# Design review: a nanobody against an Actinomycetes MarR-family regulator

The target is a MarR family winged helix-turn-helix transcriptional regulator from Actinomycetes; proteins of this family bind DNA and control transcription. The chain used here may be only one domain of it.

Target sequence: MGKSTDGRPGVVAGLVRSAFLVNSVYAESGRVLGLTPQQGQLLCVLMGQPYGMTELGTVLGLAKSRLTGLVDRTAQRGLVRREPDPEDRRAIRVALT

The binder is a nanobody (VHH) of 117 residues, numbered sequentially along the chain.

Starting nanobody sequence: QVQLVESGGGLVQAGGSLRLSCAASGITFSSSRMAWYRQDPGKQRALVARILHDGYITYDDSVKGRFTISRDNAKNTVHLQMNSLKPEDTAVYYCNARDLYLAANYWGQGTQVTVSS

A model of the two together, with the target as the first chain:
Amino acid sequence: MGKSTDGRPGVVAGLVRSAFLVNSVYAESGRVLGLTPQQGQLLCVLMGQPYGMTELGTVLGLAKSRLTGLVDRTAQRGLVRREPDPEDRRAIRVALT
Amino acid sequence: QVQLVESGGGLVQAGGSLRLSCAASGITFSSSRMAWYRQDPGKQRALVARILHDGYITYDDSVKGRFTISRDNAKNTVHLQMNSLKPEDTAVYYCNARDLYLAANYWGQGTQVTVSS
Repeated sequence: MGKSTDGRPGVVAGLVRSAFLVNSVYAESGRVLGLTPQQGQLLCVLMGQPYGMTELGTVLGLAKSRLTGLVDRTAQRGLVRREPDPEDRRAIRVALT
Repeated sequence: QVQLVESGGGLVQAGGSLRLSCAASGITFSSSRMAWYRQDPGKQRALVARILHDGYITYDDSVKGRFTISRDNAKNTVHLQMNSLKPEDTAVYYCNARDLYLAANYWGQGTQVTVSS
């Protein structure tokens, strides 16, 4: 069993290649489904759990205004929804439909 | 391995104060949502207070103005300052952590708070 972690260049190269492969899958899936790459990223993140808007902005690296637009456009496609936050009744979170 | 260790519970007279502490290890504390829950016998755990990674705080209505949650990212600790305690606050208090990226919840073992009349 060969290890690629000796001297660490194998780990870095593997991570970079993995990132390219993941981005390629998002782009191809988005083309087929008529979604932008950011909408694909939003859906992928929400597959793990629902998120409040502030948390989602952190995970996606998006400012609040860009995130709001992304969520609105994706909700217009019926793919995500805003729902009450069970931990804060005055707040909302975003989840897959 | 994740560990959440609560301390600071005990017996106190009504109107008194306690400060609960939770020391966290094995998580990325600065990106975690931290919370205190409490549990009455035979009931589900209920949220008492929550503090998000960015410092945003939510309290249950029954504790607003009496309890204060805070976090110290340098020491990987979260605290609950409990003032003006009432007998109704008697419960086991649990520290809870949710990682922002891994969709995993972690629980401490709990600490008993008993408020006598």

The site combines helical residues (G48, E55, T58, V59) with loop residues (Q49, Y51, D85, E87, D88, R90). Much of it is acidic: E55, D85, E87 and D88 are all carboxylates. Y51 and V59 add a more hydrophobic patch, and R90 a positive charge.

In the starting model, binder R33 and R50 form salt bridges with the acidic loop, and R98 forms one with E55. Binder L100, Y101 and A103 cover the patch around Y51, V59 and G48. Every structure and verdict below is a prediction model's view of the interface, not a laboratory measurement.

## D to F at position 99

This candidate is far inferior by the score to the best design so far, which at this point is the starting nanobody. D99 sits in CDR3 and has only marginal contact with target Q49. With F99 the model finds no dependable placement for the binder. So slight a contact does not explain so large a drop, and D99 is kept.

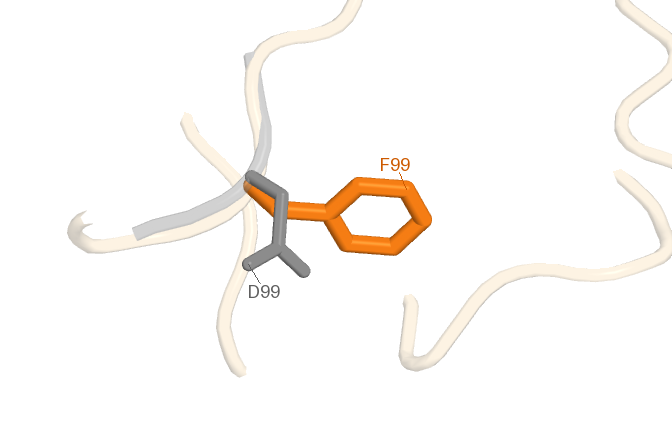
D to F at position 99 in the binder, with the old side chain gray and the new one orange, laid onto the earlier design's pose; no target residue is close enough to be drawn. In every panel, a dashed line is a polar contact in that particular model; the discussion ignores those that don't recur across predictions.

## Y to F at position 101

The swap at this CDR3 position is predicted to diminish binding. Y101 lies against target V59, and with F101 the modelled pose is no longer reliable. F keeps the aromatic ring and loses only the hydroxyl, so the polar group probably matters, although the contacts listed for Y101 do not show how. Y101 stays.

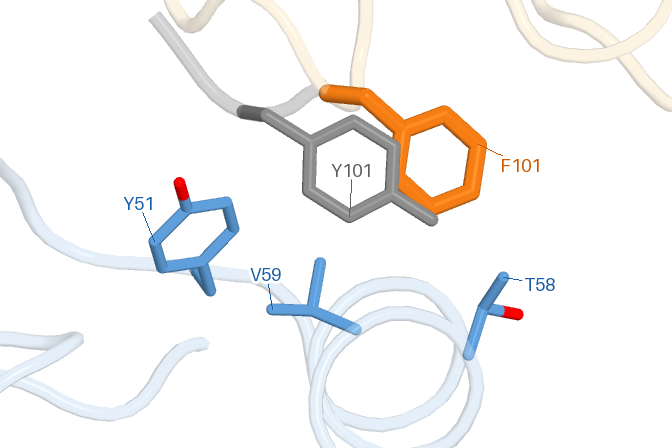
Y to F at position 101 in the binder, near target residues Y51, T58 and V59.

## R to H at position 33

In silico, this candidate underperforms the best design so far by a wide margin. R33, in CDR1, forms a salt bridge with target E87. With H33, the model cannot place the complex with confidence. Histidine is shorter than arginine and mostly uncharged at neutral pH, so it is likely a weaker partner for a carboxylate. R33 is retained.

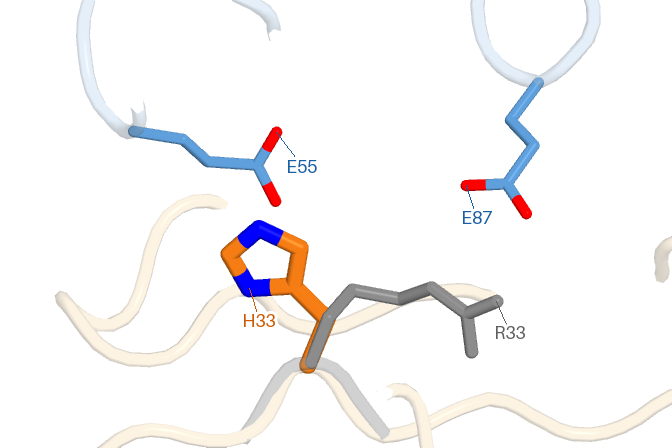
R to H at position 33 in the binder, laid onto the earlier design's pose near target residues E55 and E87.

## H to I at position 53

Here the swap is predicted to diminish binding strongly. H53 in CDR2 rests against target E55 and T58 and hydrogen-bonds to T58. With I53 the predicted pose becomes uncertain. Isoleucine can fill space, but its side chain cannot hydrogen-bond, which plausibly costs the link to T58. The design goes forward with H53.

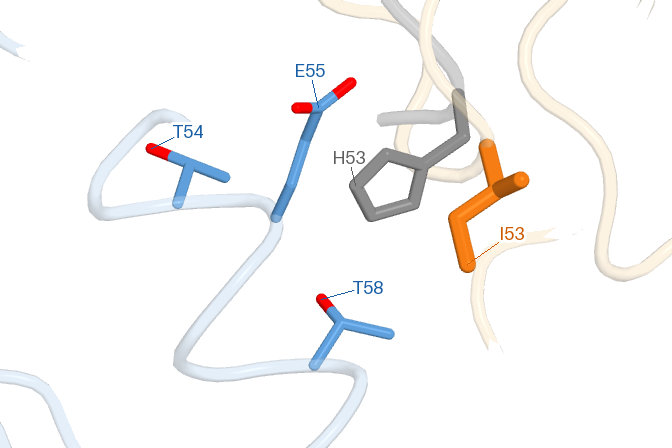
H to I at position 53 in the binder, near target residues T54, E55 and T58.

## R to L at position 50

This candidate is inferior by the score. R50, another CDR2 residue, forms salt bridges with target D85 and E87 and also lies against E87. L50 leaves the model without a trustworthy pose. Leucine has no charge to offer two acidic residues, a likely reason for the loss. The arginine remains.

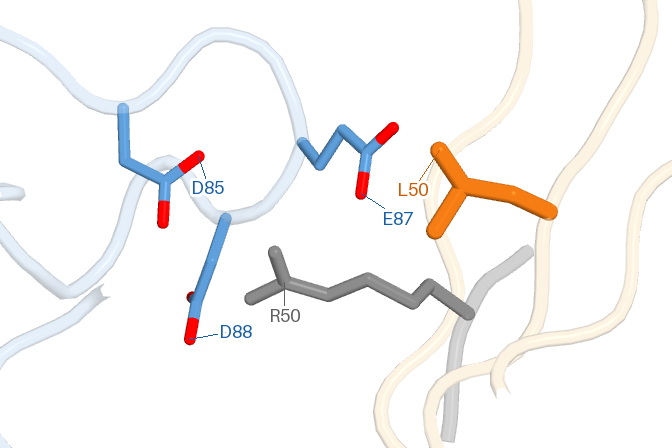
R to L at position 50 in the binder, near target residues D85, E87 and D88.

## L to F at position 100

The best design so far outperforms this candidate in silico by a large margin. L100 is central to CDR3: its side chain lies against target Y51, E55, T58 and V59, while its backbone hydrogen-bonds to Y51. Once F100 replaces it, no pose is predicted with confidence. The bulkier aromatic ring may not fit where leucine did. L100 is kept.

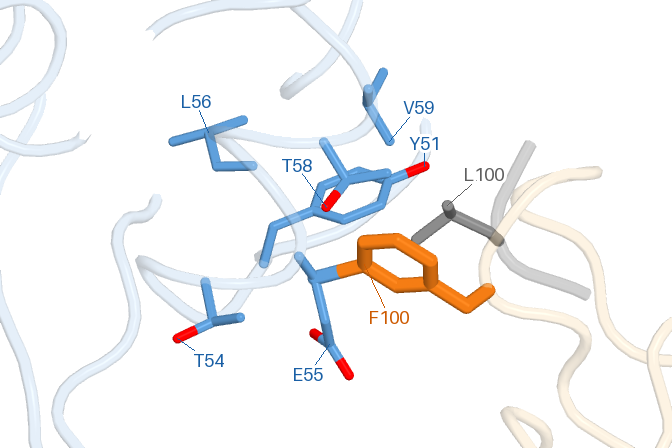
L to F at position 100 in the binder, near target residues Y51, T54, E55, L56, T58 and V59.

## R to H at position 50

A second swap at position 50 is predicted to diminish binding greatly. The same R50 salt bridges with target D85 and E87 are at stake, and again the model gives no reliable arrangement. Like leucine, histidine lacks arginine's dependable positive charge. The contacts do not say why it ranks below leucine's result. R50 stays in place.

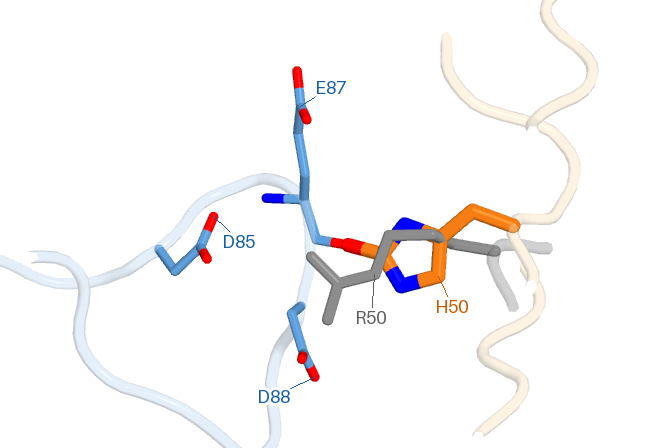
R to H at position 50 in the binder, near target residues D85, E87 and D88.

## R to N at position 98

This candidate is far superior by the score and becomes the best design so far. In CDR3, R98 had a salt bridge with target E55; N98 instead hydrogen-bonds to target Q49.

The binder also shifts in the model. R33 gains salt bridges with E55 and D85, and L52 now lies against D88. In exchange, Y37 loses its hydrogen bond to E87, L47 its contact with E87, and R50 its salt bridge with D85. One reading is that removing R98 frees E55 to pair with R33. N98 is carried forward.

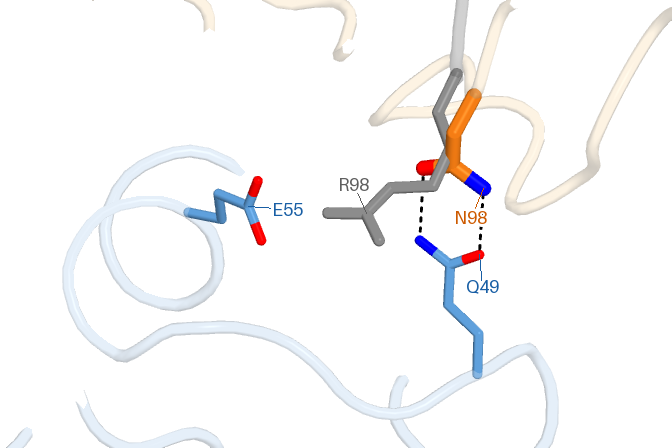
R to N at position 98 in the binder, near target residues Q49 and E55.

## D to F at position 54

Set against the new best, this swap is predicted to diminish binding severely. D54, in CDR2, now forms a salt bridge with target R90. With F54 the model has no dependable pose. Phenylalanine is bulky and uncharged, so it cannot replace that charge pairing. D54 is retained.

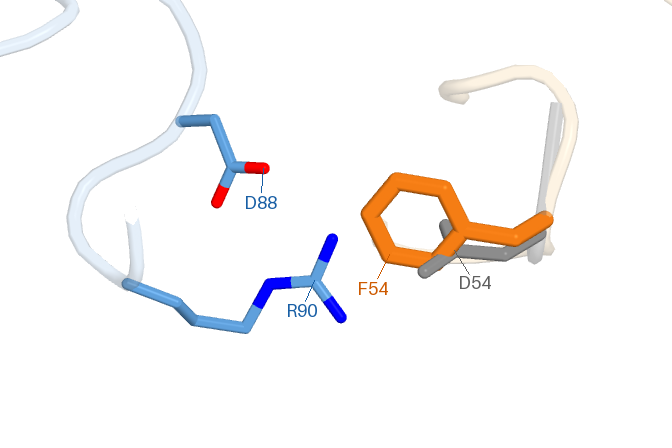
D to F at position 54 in the binder, laid onto the earlier design's pose near target residues D88 and R90.

## R to H at position 33, on the N98 design

Tried again in the new setting, the swap still falls far below the best design so far in silico. R33 now forms salt bridges with target E55, D85 and E87 and lies against E87. H33 leaves the predicted placement unreliable. As before, the smaller, mostly neutral side chain is probably a poor substitute for arginine among acids. R33 remains.

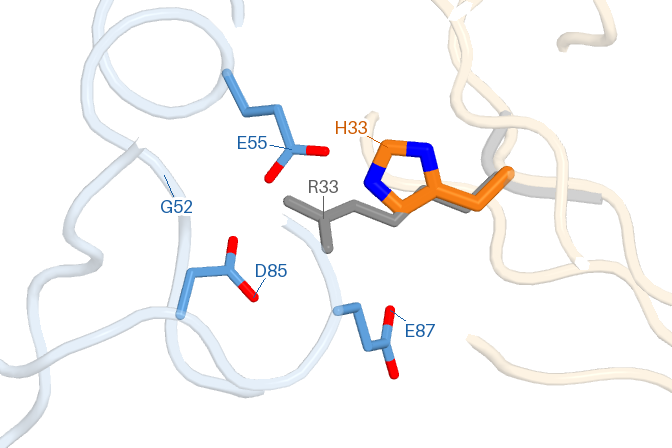
R to H at position 33 in the binder carrying N98, laid onto the earlier design's pose near target residues G52, E55, D85 and E87.

## R to Y at position 33

Tyrosine at this position is also far inferior by the score. The R33 salt bridges with target E55, D85 and E87 are again the contacts at risk, and the model offers no confident arrangement with Y33. Tyrosine has size and a polar hydroxyl but no positive charge, which is likely what the acidic cluster misses. The design keeps its arginine.

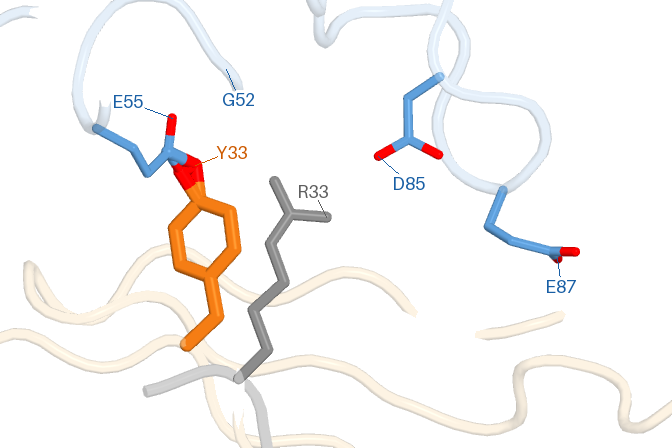
R to Y at position 33 in the binder, near target residues G52, E55, D85 and E87.

## L to D at position 52

The swap is predicted to diminish binding by a large amount. L52, in CDR2, lies against target D88. D52 gives no dependable pose. Placing a negative charge beside an acidic target residue invites repulsion, a plausible cause of the drop. L52 stays for now.

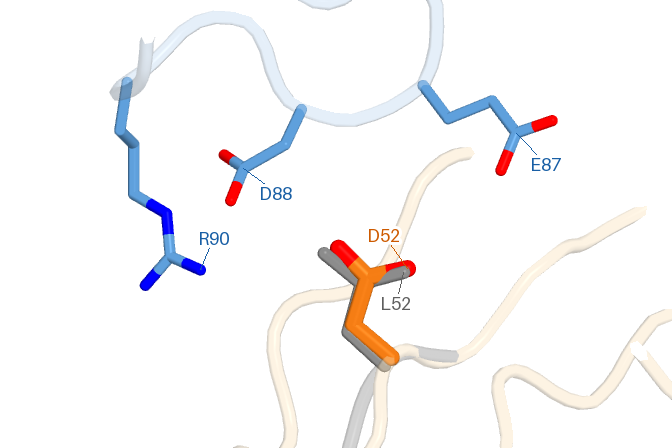
L to D at position 52 in the binder, laid onto the earlier design's pose near target residues E87, D88 and R90.

## D to S at position 54

This candidate greatly underperforms the best design so far. D54 still holds its salt bridge with target R90, and with S54 the modelled complex loses its reliable placement. Serine is small and polar but uncharged, so losing the negative charge is the likely problem. D54 is kept.

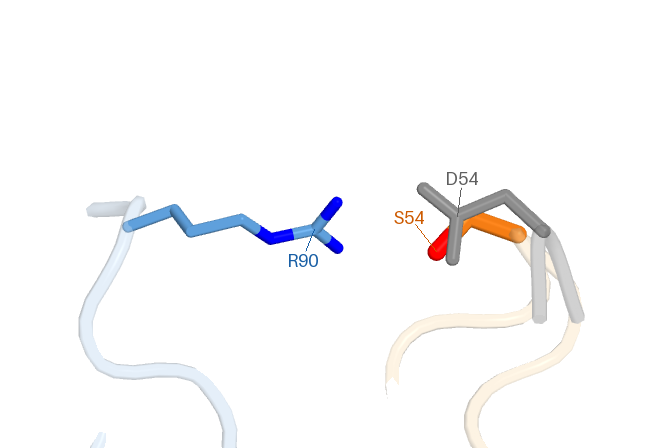
D to S at position 54 in the binder, laid onto the earlier design's pose near target residue R90.

## L to S at position 52

Serine at position 52 is predicted to boost binding, and the candidate becomes the best design so far. L52 lay against target D88, whereas S52 has no lasting contact of its own in the model.

The differences appear elsewhere, as the pose shifts. Y37 now hydrogen-bonds to E87 and lies against it, and L47 also rests on E87. R33 loses its salt bridges with D85 and E87, while R50 no longer lies against E87. A smaller, uncharged side chain may allow this arrangement, but the contacts do not prove it. S52 is carried forward.

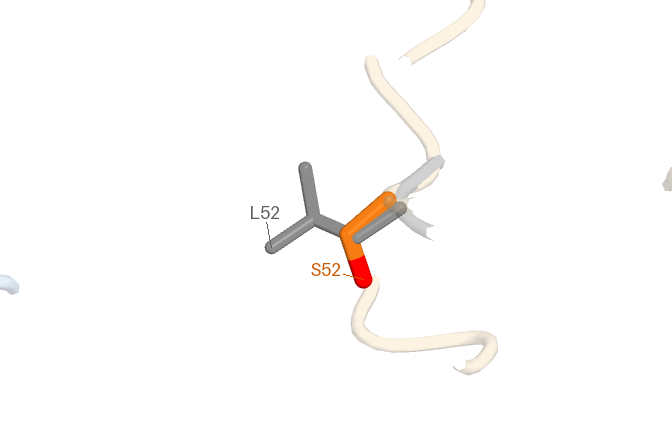
L to S at position 52 in the binder, with the old binder laid onto the new pose; no target residue is close enough to be drawn.

## R to D at position 33

By the score, this candidate is far inferior. In the current pose R33 forms a salt bridge with target E55. With D33 the model cannot settle the complex. The swap reverses the charge, setting acid against acid where there had been attraction, and that probably accounts for the loss. R33 stays.

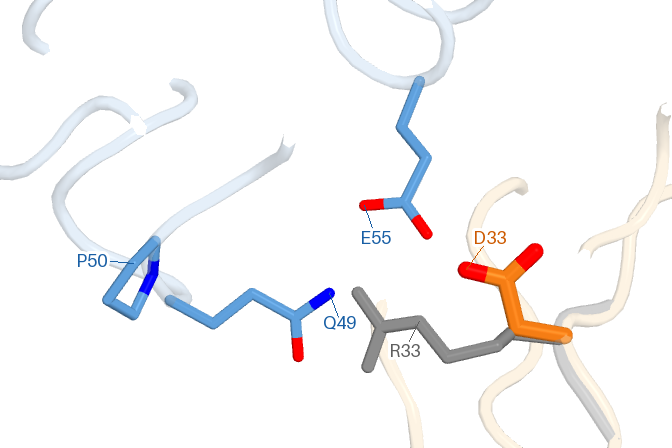
R to D at position 33 in the binder, laid onto the earlier design's pose near target residues Q49, P50 and E55.

## T to M at position 58

This swap is predicted to diminish binding. Binder T58, in CDR2, hydrogen-bonds to target D88 and lies against it. M58 keeps the packing but loses the hydrogen bond, and the neighboring Y56 also loses one to D88. Methionine's largely nonpolar side chain is likely a poorer match for an acid than threonine's hydroxyl. The threonine remains.

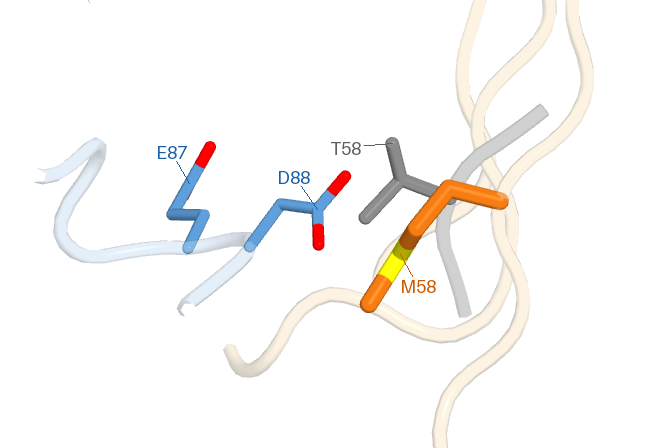
T to M at position 58 in the binder, near target residues E87 and D88.

## N to R at position 105

The candidate underperforms the best design so far in silico, and by a wide margin. N105, late in CDR3, has just a marginal contact with target Q49. With R105 the predicted pose is no longer reliable. Arginine is larger and charged, but the contacts do not explain the size of the drop. N105 is retained.

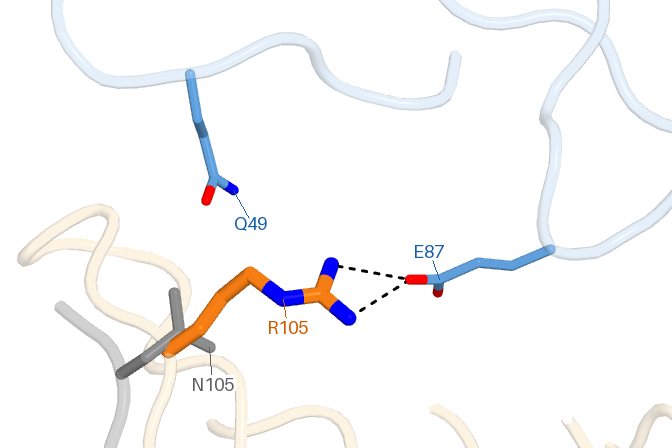
N to R at position 105 in the binder, near target residues Q49 and E87.

## D to K at position 54

Lysine here is predicted to diminish binding heavily. In the current pose D54 only grazes target T54, yet K54 leaves the model without a trustworthy placement. The swap reverses the side chain's charge, which may be unfavorable, but so light a contact does not account for the result. D54 stays.

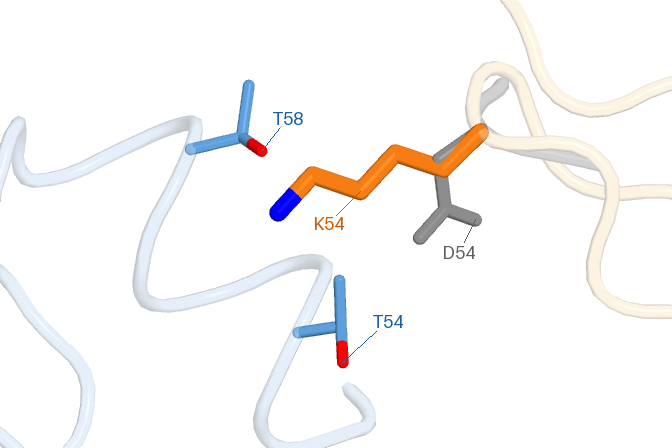
D to K at position 54 in the binder, laid onto the earlier design's pose near target residues T54 and T58.

## A to K at position 104

This candidate is superior by the score and becomes the best design so far. Neither A104 nor K104, in CDR3, makes a lasting contact with the target. The gains lie in CDR2, where S52 now hydrogen-bonds to target E55 and D54 lies against T54. How a swap in CDR3 leads to them is not clear from the contacts. K104 is carried forward.

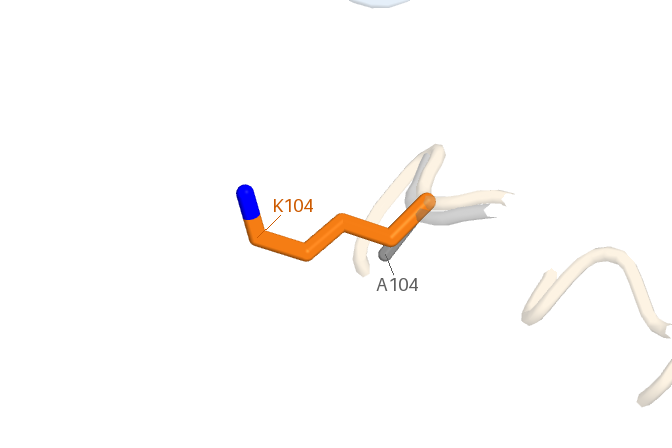
A to K at position 104 in the binder; no target residue is close enough to be drawn.

## The overall best design

The overall best is the design carrying N98, S52 and K104. It is predicted to be far superior to the starting nanobody, with a confident modelled interface.

Final nanobody sequence: QVQLVESGGGLVQAGGSLRLSCAASGITFSSSRMAWYRQDPGKQRALVARISHDGYITYDDSVKGRFTISRDNAKNTVHLQMNSLKPEDTAVYYCNANDLYLAKNYWGQGTQVTVSS

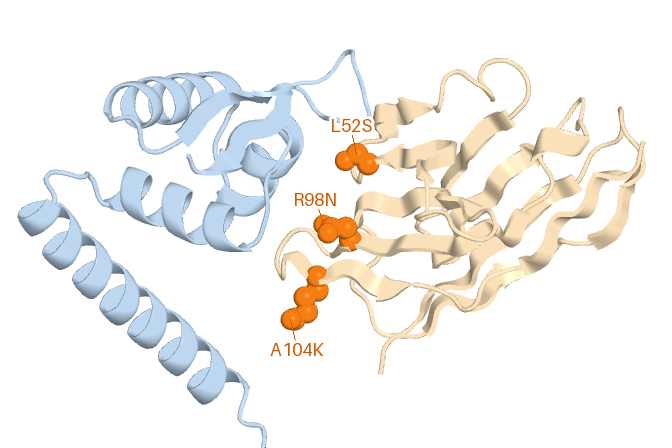
The whole final complex, with the target pale blue, the binder pale orange, and the side chains at positions 52, 98 and 104 as orange spheres.

## What this target wants from a binder

The predictions favor positive charge facing the acidic cluster. In the final model, R33 pairs with target E55, and R50 with D85 and E87. No replacement tried at either position holds up: H, Y and D at 33, or L and H at 50. More arginine is not automatically better, though, since N at 98, hydrogen-bonded to Q49, is predicted to outperform R.

CDR2 favors compact, polar side chains. H53 touches target T54, E55 and T58 and hydrogen-bonds to T58, and the nonpolar I is a poor replacement. Binder T58 hydrogen-bonds to D88, a link that M loses. At position 52, S is favored over L while D is strongly disfavored, so a small neutral residue is the safer choice beside these acids. Position 54 favors D over F, S and K, although its contacts change with the pose and do not fully explain why.

In CDR3, L100 covers Y51 and E55, and the larger F is disfavored. Y101 is best left as tyrosine: in the final model its side chain hydrogen-bonds to the backbone of target T58 and lies against V59, and F lacks the hydroxyl. D99 and N105 touch little, yet the single swap tried at each is costly, so both are best left alone. K104 is favored over A for reasons the contacts leave open.

The main things to avoid are negative charge at positions 33 and 52, loss of arginine at 33 or 50, and extra bulk at position 100. The three carried swaps were each judged on top of those before them, so their separate value in the starting nanobody remains untested for S52 and K104.